# Mutations in a minibinder against a Desulfallaceae rubrerythrin-domain protein

The target was a rubrerythrin diiron-binding domain-containing protein from Desulfallaceae, possibly represented here by a single domain.

Target sequence: MTGQLLTELDVYRIAITNEMRGASFYSSMAANSTDDKTKAIFHKLAEEEKEHHKAFQAILQKAEEITAEPLNKQTASYLKTLSENSVFPVEMNDLVARITPNQALAMGIQAEKDSILLYQELYIHTSSADVKDMLSKLLQEEKLHLVELREQYEELQS

The site comprised a loop-rich stretch and its flanking helices, and the binder was a 66-residue helical minibinder.

Starting binder: SKREELKRELEISKRQLEEAIDEFDELREQNRKNPSPEVRRKMKRTDARILYLLYRIFRLQRLLEQ

Modelled complex:
């Protein structure tokens, strides 16, 4: 059991799963929204999560060309904590239909913050220049998403 | 067992979430008819509780998936 340590590849696989769950979540919120503006925001977010899913699949393929070393204990604990705090549901379609647009946006804001922390740590850890470049582009996109979500959240509160 | 305890906590949290959403819906209707700073404050507290319960439920679901 001591030989099964979390690797960078394991984290990319977790991120792929979370991006898929995010796409499903935002698609459900878009489908349940009656306001055209709110529906458009969630549809945009769903499409962007699908793009991130494809980006992480490409990152994983590139990273699999390189021998994956186990993460050090401190880094592994941090990344595990970040992935365990993912906000996207596995099976809450009924309850998801009952939350408000502001609650969904708040969840999205937290998800973008978690993604920025996760991608930043992966960026620092990876030795692959190609993977660093791919993560850097994703980080820029996640930061723009955070700004957009925050602006819409504040607009709906007023 | 640990798994059975997690399933129990999940069901309790789901019930608590349904109750909180019901409370929020009632407060929202009250504020729509008679806007009030007191009702808005209660709505904010209930909103925070809903988010807390959602995050807790999703974490429990991920632990059960492992």
């Amino acid at each position: 059991m001591t030989g099964q340590l979390l690797t960078e590849l394991d984290v990319y696989r977790i991120a792929i799963t979370n991006e898929m769950r995010g796409a499903s979540f935002y698609s459900s919120m878009a489908a349940n929204s009656t306001d055209d503006k709110t529906k458009a925001i969630f549809h945009k977010l769903a499409e962007e999560e699908k793009e991130h899913h494809k980006a992480f699949q490409a990152i994983l393929q590139k990273a699999e060309e390189i021998t994956a070393e186990p993460l050090n204990k401190q880094t592994a604990s941090y990344l595990k904590t970040l992935s365990e705090n993912s906000v996207f549901p596995v099976e809450m379609n009924d309850l998801v239909a009952r939350i408000t647009p502001n609650q969904a946006l708040a969840m999205g804001i937290q998800a973008e913050k978690d993604s920025i922390l996760l991608y930043q740590e992966l960026y620092i850890h990876t030795s692959s220049a190609d993977v660093k470049d791919m993560l850097s582009k994703l980080l820029q996109e996640e930061k723009l998403h955070l700004v957009e979500l925050r602006e819409q959240y504040e607009e709906l509160q007023s | 067992s640990k798994r059975e305890e997690l399933k129990r906590e999940l069901e309790i949290s789901k019930r608590q979430l349904e109750e909180a959403i019901d409370e929020f819906d009632e407060l929202r209707e009250q504020n729509r008819k008679n806007p009030s700073p007191e009702v808005r404050r209660k709505m904010k507290r209930t909103d925070a509780r809903i988010l807390y319960l959602l995050y807790r439920i999703f974490r429990l679901q991920r632990l059960l998936e492992q």

All structures and binding outcomes were computed, and none was measured experimentally. Initially, binder helix 1 lay along target L95, R98 and T100, while helix 2 reached from target Q103 and M107 across the V87–M92 loop to R21. Each round mutated the best design so far, termed the template, and was compared with it.

Round 1. With F24V in helix 1 and R62M in helix 2, the binder was predicted to bind worse. Binder F24 had rested against target T100, and binder R62 had hydrogen-bonded to the backbone of target E84 and S86. Valine offers less surface and methionine cannot donate such bonds. Either loss could have mattered, but the variant could not be placed reliably.

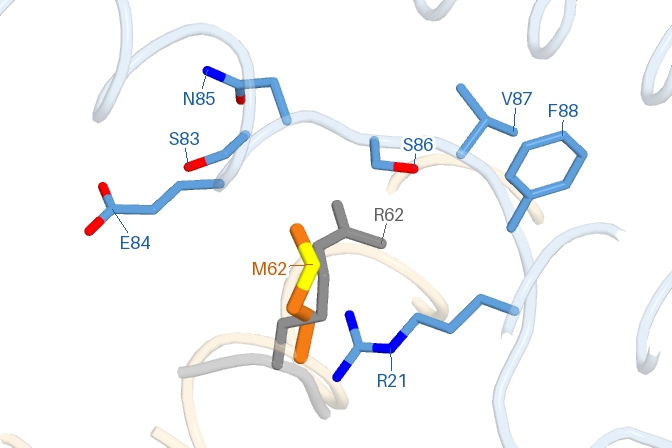
R62M near target E84, S86 and V87, with the old side chain in gray, the new one in orange and target residues in blue. In every panel, a dashed line is a polar contact in that particular model; some don't hold up in repeat predictions, and the text doesn't count them.

Round 2. D47L and L51D, both in helix 2, rendered the binder much less potent in the prediction. Binder D47 had hydrogen-bonded to target Q103, and binder L51 had lain against target Q103 and A106. No dependable binding mode emerged, possibly because the pair removed a hydrogen bond and put a charge where a nonpolar side chain had fitted.

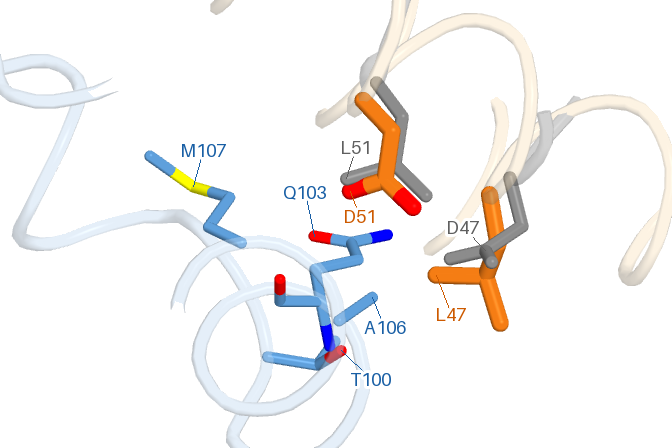
D47L and L51D, laid onto the earlier design's pose, near target Q103, A106 and M107.

Round 3. In this binder, L17M in helix 1 and F58L in helix 2 reduced predicted binding. Binder L17 had touched target L95, while the ring of binder F58 had covered target V87, P89, M92 and M107. Leucine may have been too small for that hydrophobic patch, although the variant's position was uncertain and L17M could also have contributed.

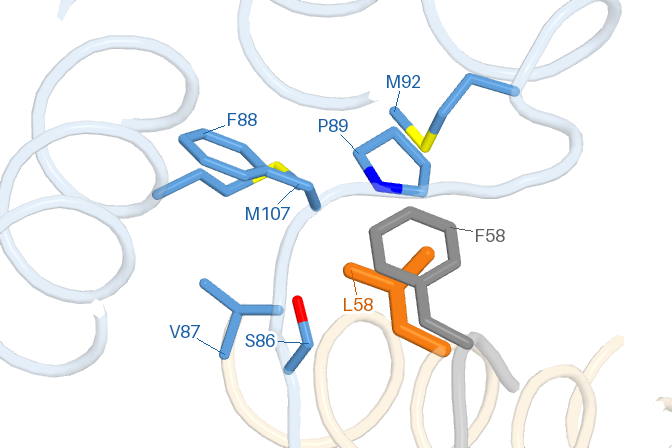
F58L near target V87, P89, M92 and M107.

Round 4. Taken on its own, E5R in helix 1 appeared binding-neutral in the model. Neither side chain engaged the target consistently, which probably explained why the charge reversal was tolerated. Binder F58 lost contact with target M92 at no evident cost, and the template was retained.

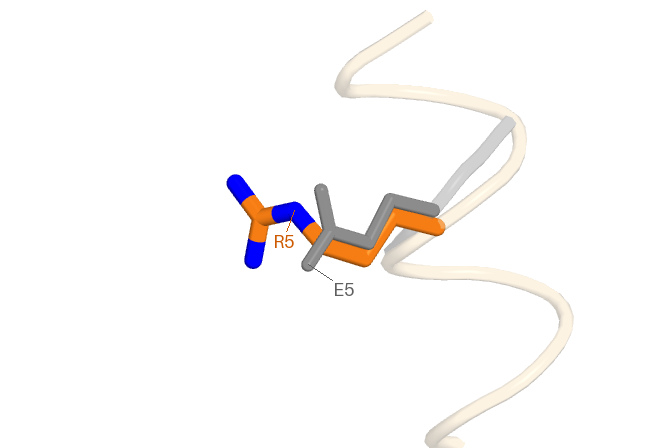
E5R, with no target residue close enough to be drawn.

Round 5. As for I21T in helix 1 and L51Q in helix 2, the binder ended up with weaker predicted binding. Binder I21 had leaned on target R98, and binder L51 on target Q103 and A106. Both replacements were more polar, and the complex could not be modelled with confidence. As in round 2, losing leucine at position 51 was a plausible cause, but it was not isolated.

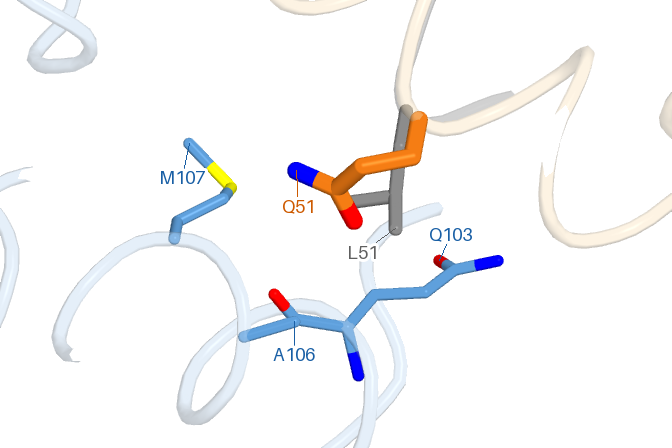
L51Q near target Q103, A106 and M107.

Round 6. I50R in helix 2 made the binder less potent in the prediction. The compact isoleucine had sat against target Q103, and a long, charged arginine may have fitted poorly there. The variant yielded no reliable arrangement with which to check this inference.

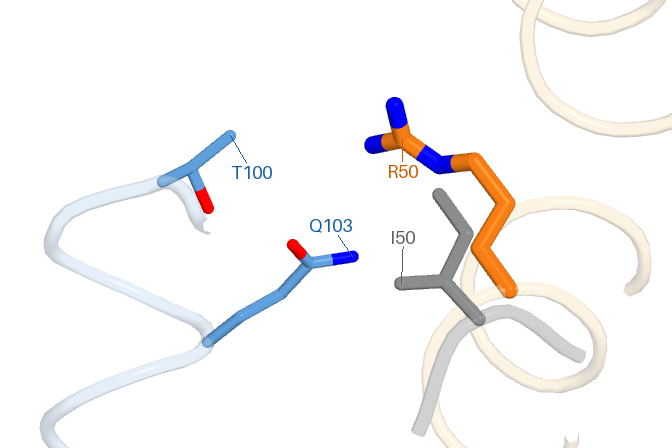
I50R near target T100 and Q103.

Round 7. Y55R and Q61M, both in helix 2, boosted predicted binding. Binder Y55 had contacted target V87 and Q110, whereas R55 lay along target M107 and Q110 and formed a salt bridge with D114. Binder Q61 had skimmed target P89–M92, and M61 only grazed E91. Binder D47 and L51 lost packing against target Q103. The new charge pair was the likelier source of the gain, though the mutations were not separated. Both entered the template.

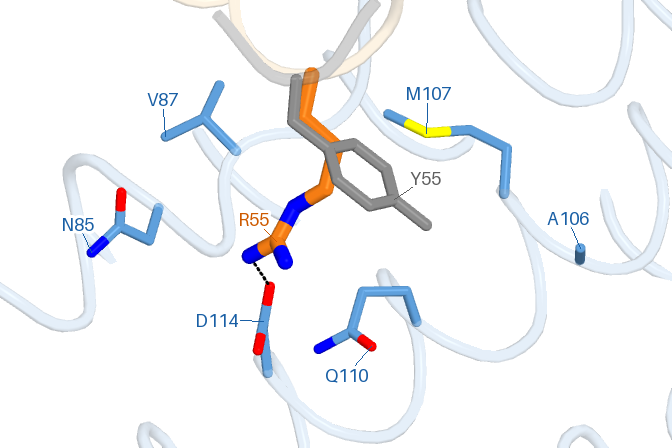
Y55R near target V87, M107, Q110 and D114.

Round 8. Taken together, E18M in helix 1 and E65A in helix 2 appeared to strongly disfavor binding in the model. In this template, binder E18 only brushed target R98, and binder E65 only brushed target R21. Removing both acids may have weakened the attraction to these arginines, but such marginal contacts did not explain so large a drop. The variant had no well-defined placement.

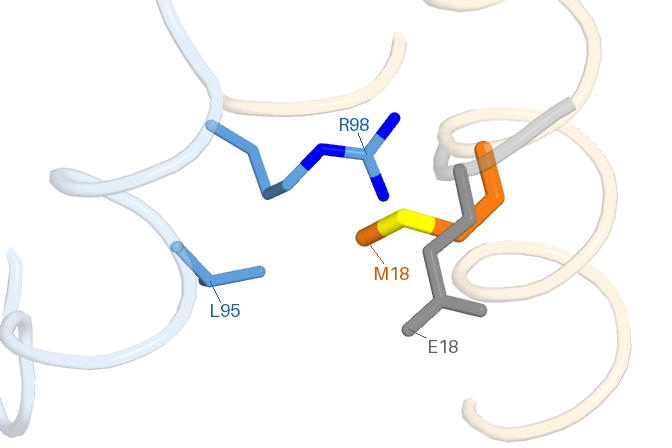
E18M near target L95 and R98.

Round 9. With E18R in helix 1, the binder was predicted to bind worse. A glutamate at the fringe of target R98 became an arginine close to it. Repulsion between the positive charges was the most likely explanation.

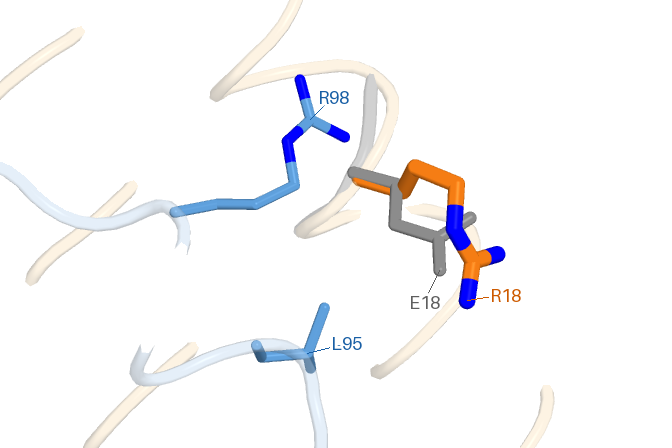
E18R near target L95 and R98.

Round 10. L54P and E65N, both in helix 2, lowered the binder's predicted potency. Binder L54 had contacted target M107, whereas P54 met M92, and binder N65 lost the glutamate's faint contact with target R21. Binder R55 and F58 also left target M107, although binder F24 gained target Q103. Proline may have distorted the helix and loosened its hold on M107.

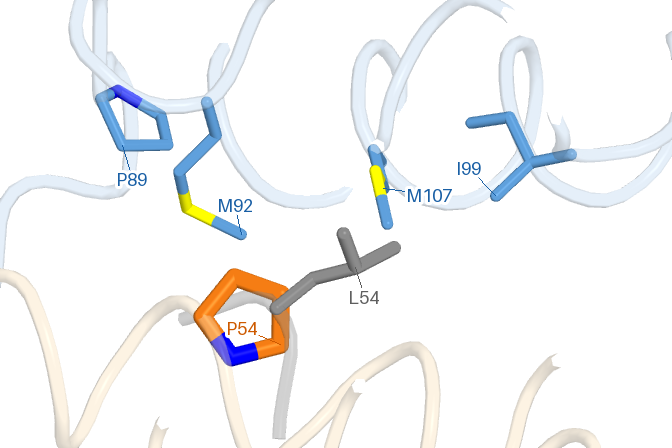
L54P near target M92, I99 and M107.

Round 11. In this template, L54Y in helix 2 reduced predicted binding. The tyrosine kept the leucine's contact with target M107, added L95 and I99, and hydrogen-bonded to the L95 backbone. However, binder L17, F24 and R55 lost their contacts with target L95, T100 and M107, respectively. Accommodating the ring apparently cost more than it gained in these surroundings.

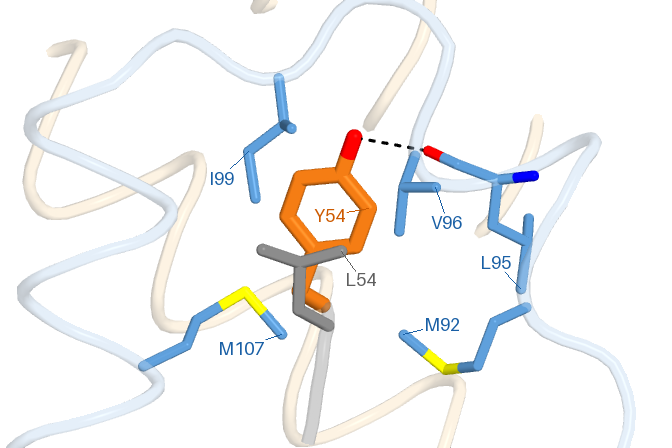
L54Y near target L95, I99 and M107.

Round 12. Taken as a pair, R59Q and E65R in helix 2 appeared to disfavor binding in the prediction. Binder position 59 had no persistent target contact before or after. Binder E65 had been just within reach of target R21, and R65 held no lasting contact. A positive charge near that arginine may have been unfavorable, but the contacts offered little explanation.

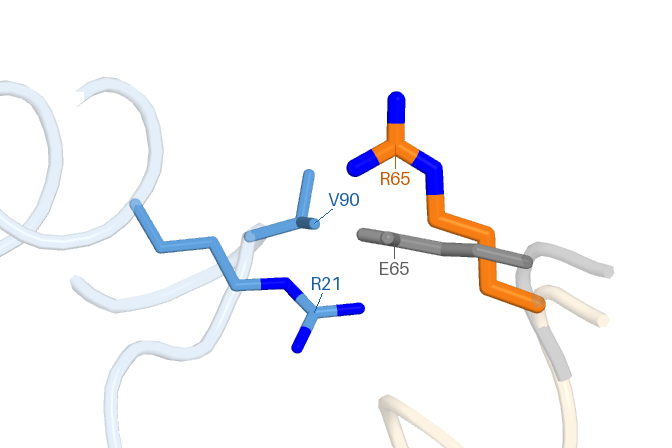
E65R near target R21 and V90.

Round 13. As for I21Q in helix 1, the binder ended up with stronger predicted binding. Binder I21 had touched target R98 and I99, while Q21 stayed against R98 and added a hydrogen bond to it involving the backbone. Binder L51 regained target Q103, binder F58 reached target L95, and binder E65 bonded to the target V90 backbone. The contacts that binder L17, F24 and R55 had lost in round 11 were lost here too. Glutamine, being long and polar, may have allowed a better overall seating, and it was carried forward.

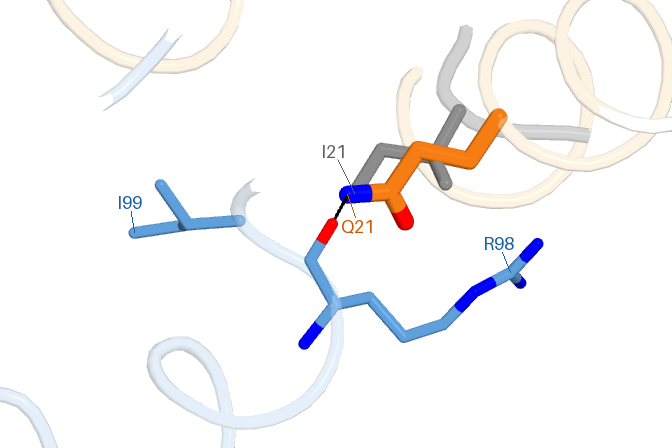
I21Q near target R98 and I99.

Round 14. E18W in helix 1 and R62M in helix 2 left the binder less potent in the model. Binder W18 pressed against target R98, which E18 had scarcely reached, but binder Q21, D22 and D25 lost their hydrogen bond and salt bridges to it. Binder M62 kept contact with target V87–P89 and gained R21, but lacked the arginine's bonds to the E84 and S86 backbone. The polar losses probably outweighed added packing by binder L54 on target Q103 and by binder F58 on target F25 and I99.

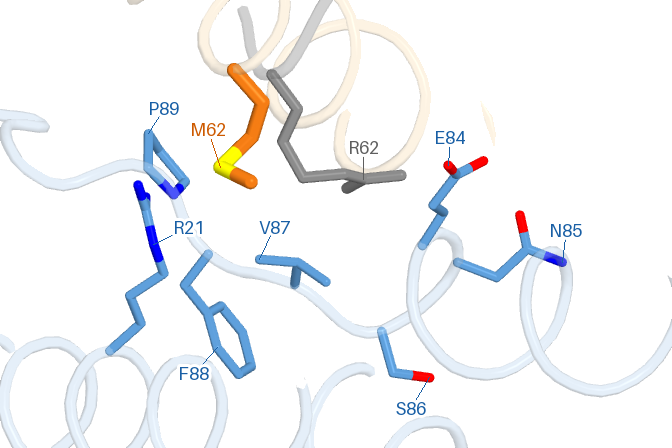
R62M near target R21, E84, S86 and V87–P89.

Round 15. In this binder, M43I and L54Y, both in helix 2, boosted predicted binding. Binder position 43 made no sustained target contact with either residue. Binder Y54 retained the leucine's contacts with target I99 and M107, added L95 and V96, and hydrogen-bonded to the L95 backbone. Binder I57 and F58 gained target L95 and V96, respectively. Unlike in round 11, Q21 was present and the contacts tyrosine had displaced were already gone, which may explain the reversal. An indirect effect of M43I could not be excluded, and both mutations joined the template.

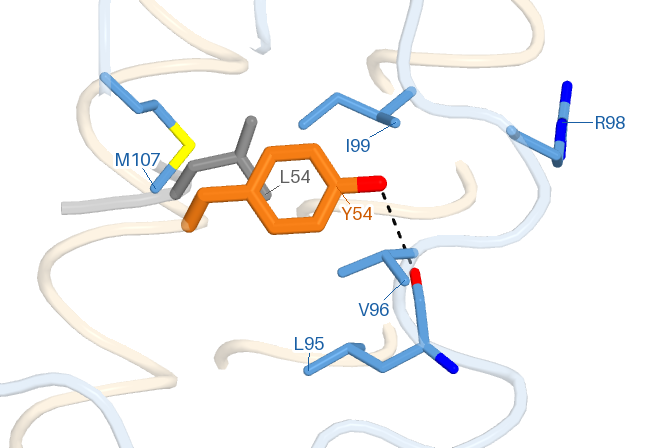
L54Y near target L95, V96, I99 and M107.

Round 16. Taken together, Y54P and R55E in helix 2 appeared to disfavor binding heavily in the prediction. Proline removed the ring and hydroxyl that had engaged target L95 and its neighbors, and risked bending the helix. Glutamate replaced the partner of target D114 with a like charge. Either could have been responsible, and no trustworthy complex was obtained.

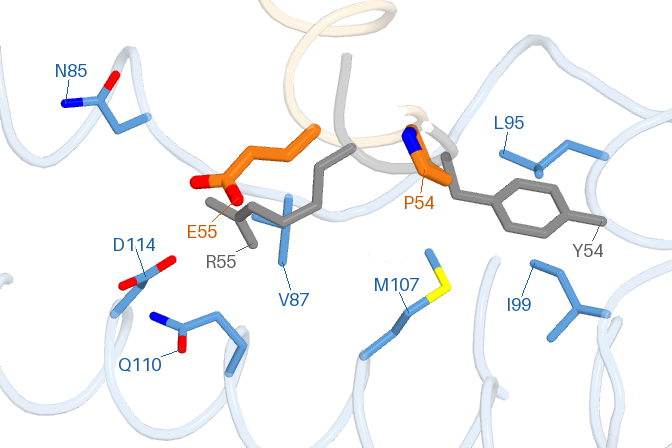
Y54P and R55E near target L95, I99, M107 and D114.

Round 17. With Q21I and E23R in helix 1, the binder was predicted to bind far worse. Binder I21 still touched target R98 but lacked the hydrogen bond, while binder position 23 remained without a regular partner. Binder Y54 lost target V96, and binder I57 and F58 lost target L95. New contacts from binder K14 to target L95 and from binder R62 to the target E84 backbone did not compensate. Rounds 11 and 13 pointed to the loss of glutamine as the likelier cause.

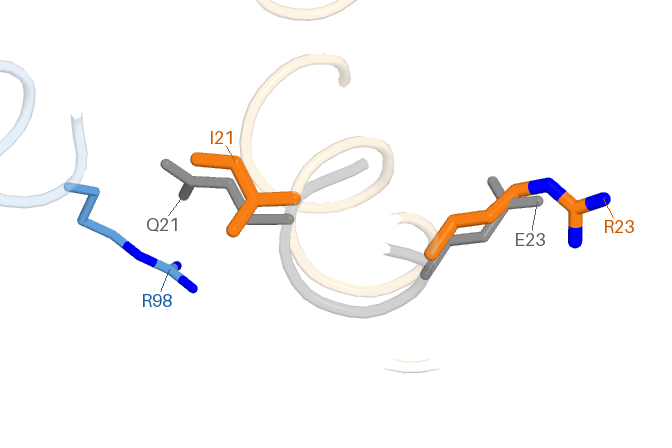
Q21I and E23R, shown with target R98.

Round 18. E18Q in helix 1 left the binder about equally potent in the model, and the template was unchanged. Both side chains made only glancing contact with target R98. Together with round 9, this suggested that avoiding a positive charge here mattered more than keeping a negative one.

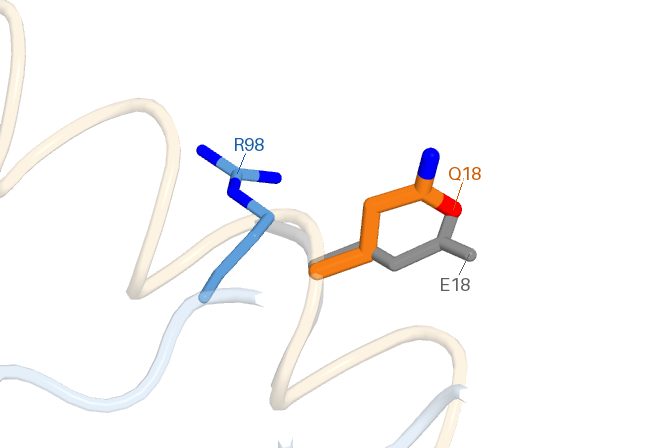
E18Q near target R98.

Round 19. In this binder, Q21D in helix 1 and Y54Q in helix 2 sharply reduced predicted binding. Aspartate may have been too short to reproduce the bond from binder Q21 to target R98. Glutamine lacked the ring with which binder Y54 had covered target L95, V96, I99 and M107. The variant's placement was unresolved, and the two effects could not be separated.

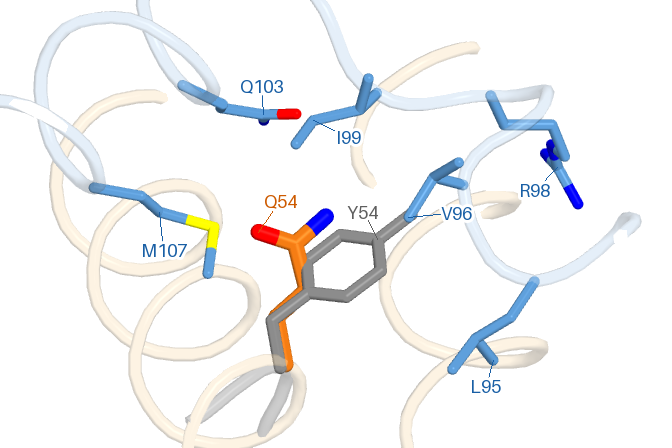
Y54Q, laid onto the earlier design's pose, near target L95, V96, I99 and M107.

The best design was that of round 15, carrying I21Q, M43I, L54Y, Y55R and Q61M. Its predicted binding was far better than that of the starting binder, and its interface was modelled with confidence.

Final binder: SKREELKRELEISKRQLEEAQDEFDELREQNRKNPSPEVRRKIKRTDARILYLYRRIFRLMRLLEQ

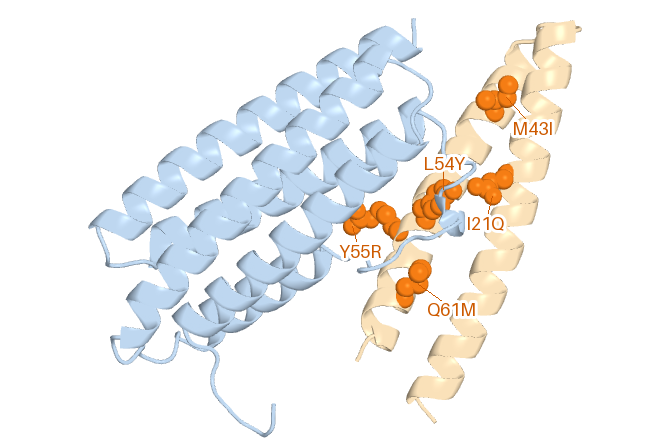
The final complex, with the target in pale blue, the binder in pale orange and side chains that differ from the start as orange spheres.

Overall, the predictions favored a hydrophobic center with complementary polar edges. Binder F58 and Y54 supplied aromatic rings to the patch formed by target F88, P89, M92, L95, V96, I99 and M107, with nonpolar L51, I57 and M61 alongside. Tyrosine at position 54 was favored only in the design that also had Q21 and I43. At the edges, target R98 was best met by binder Q21 and the acids D22 and D25, target D114 by binder R55, target Q103 by binder D47, and target R21 and the V90 backbone by binder E65.

The predictions disfavored arginine at binder positions 18 and 50. They also went against proline at 54, acid at 55, polar residues at 51, a smaller side chain at 58, and replacement of R62 or E65, although these changes were tested only alongside other mutations.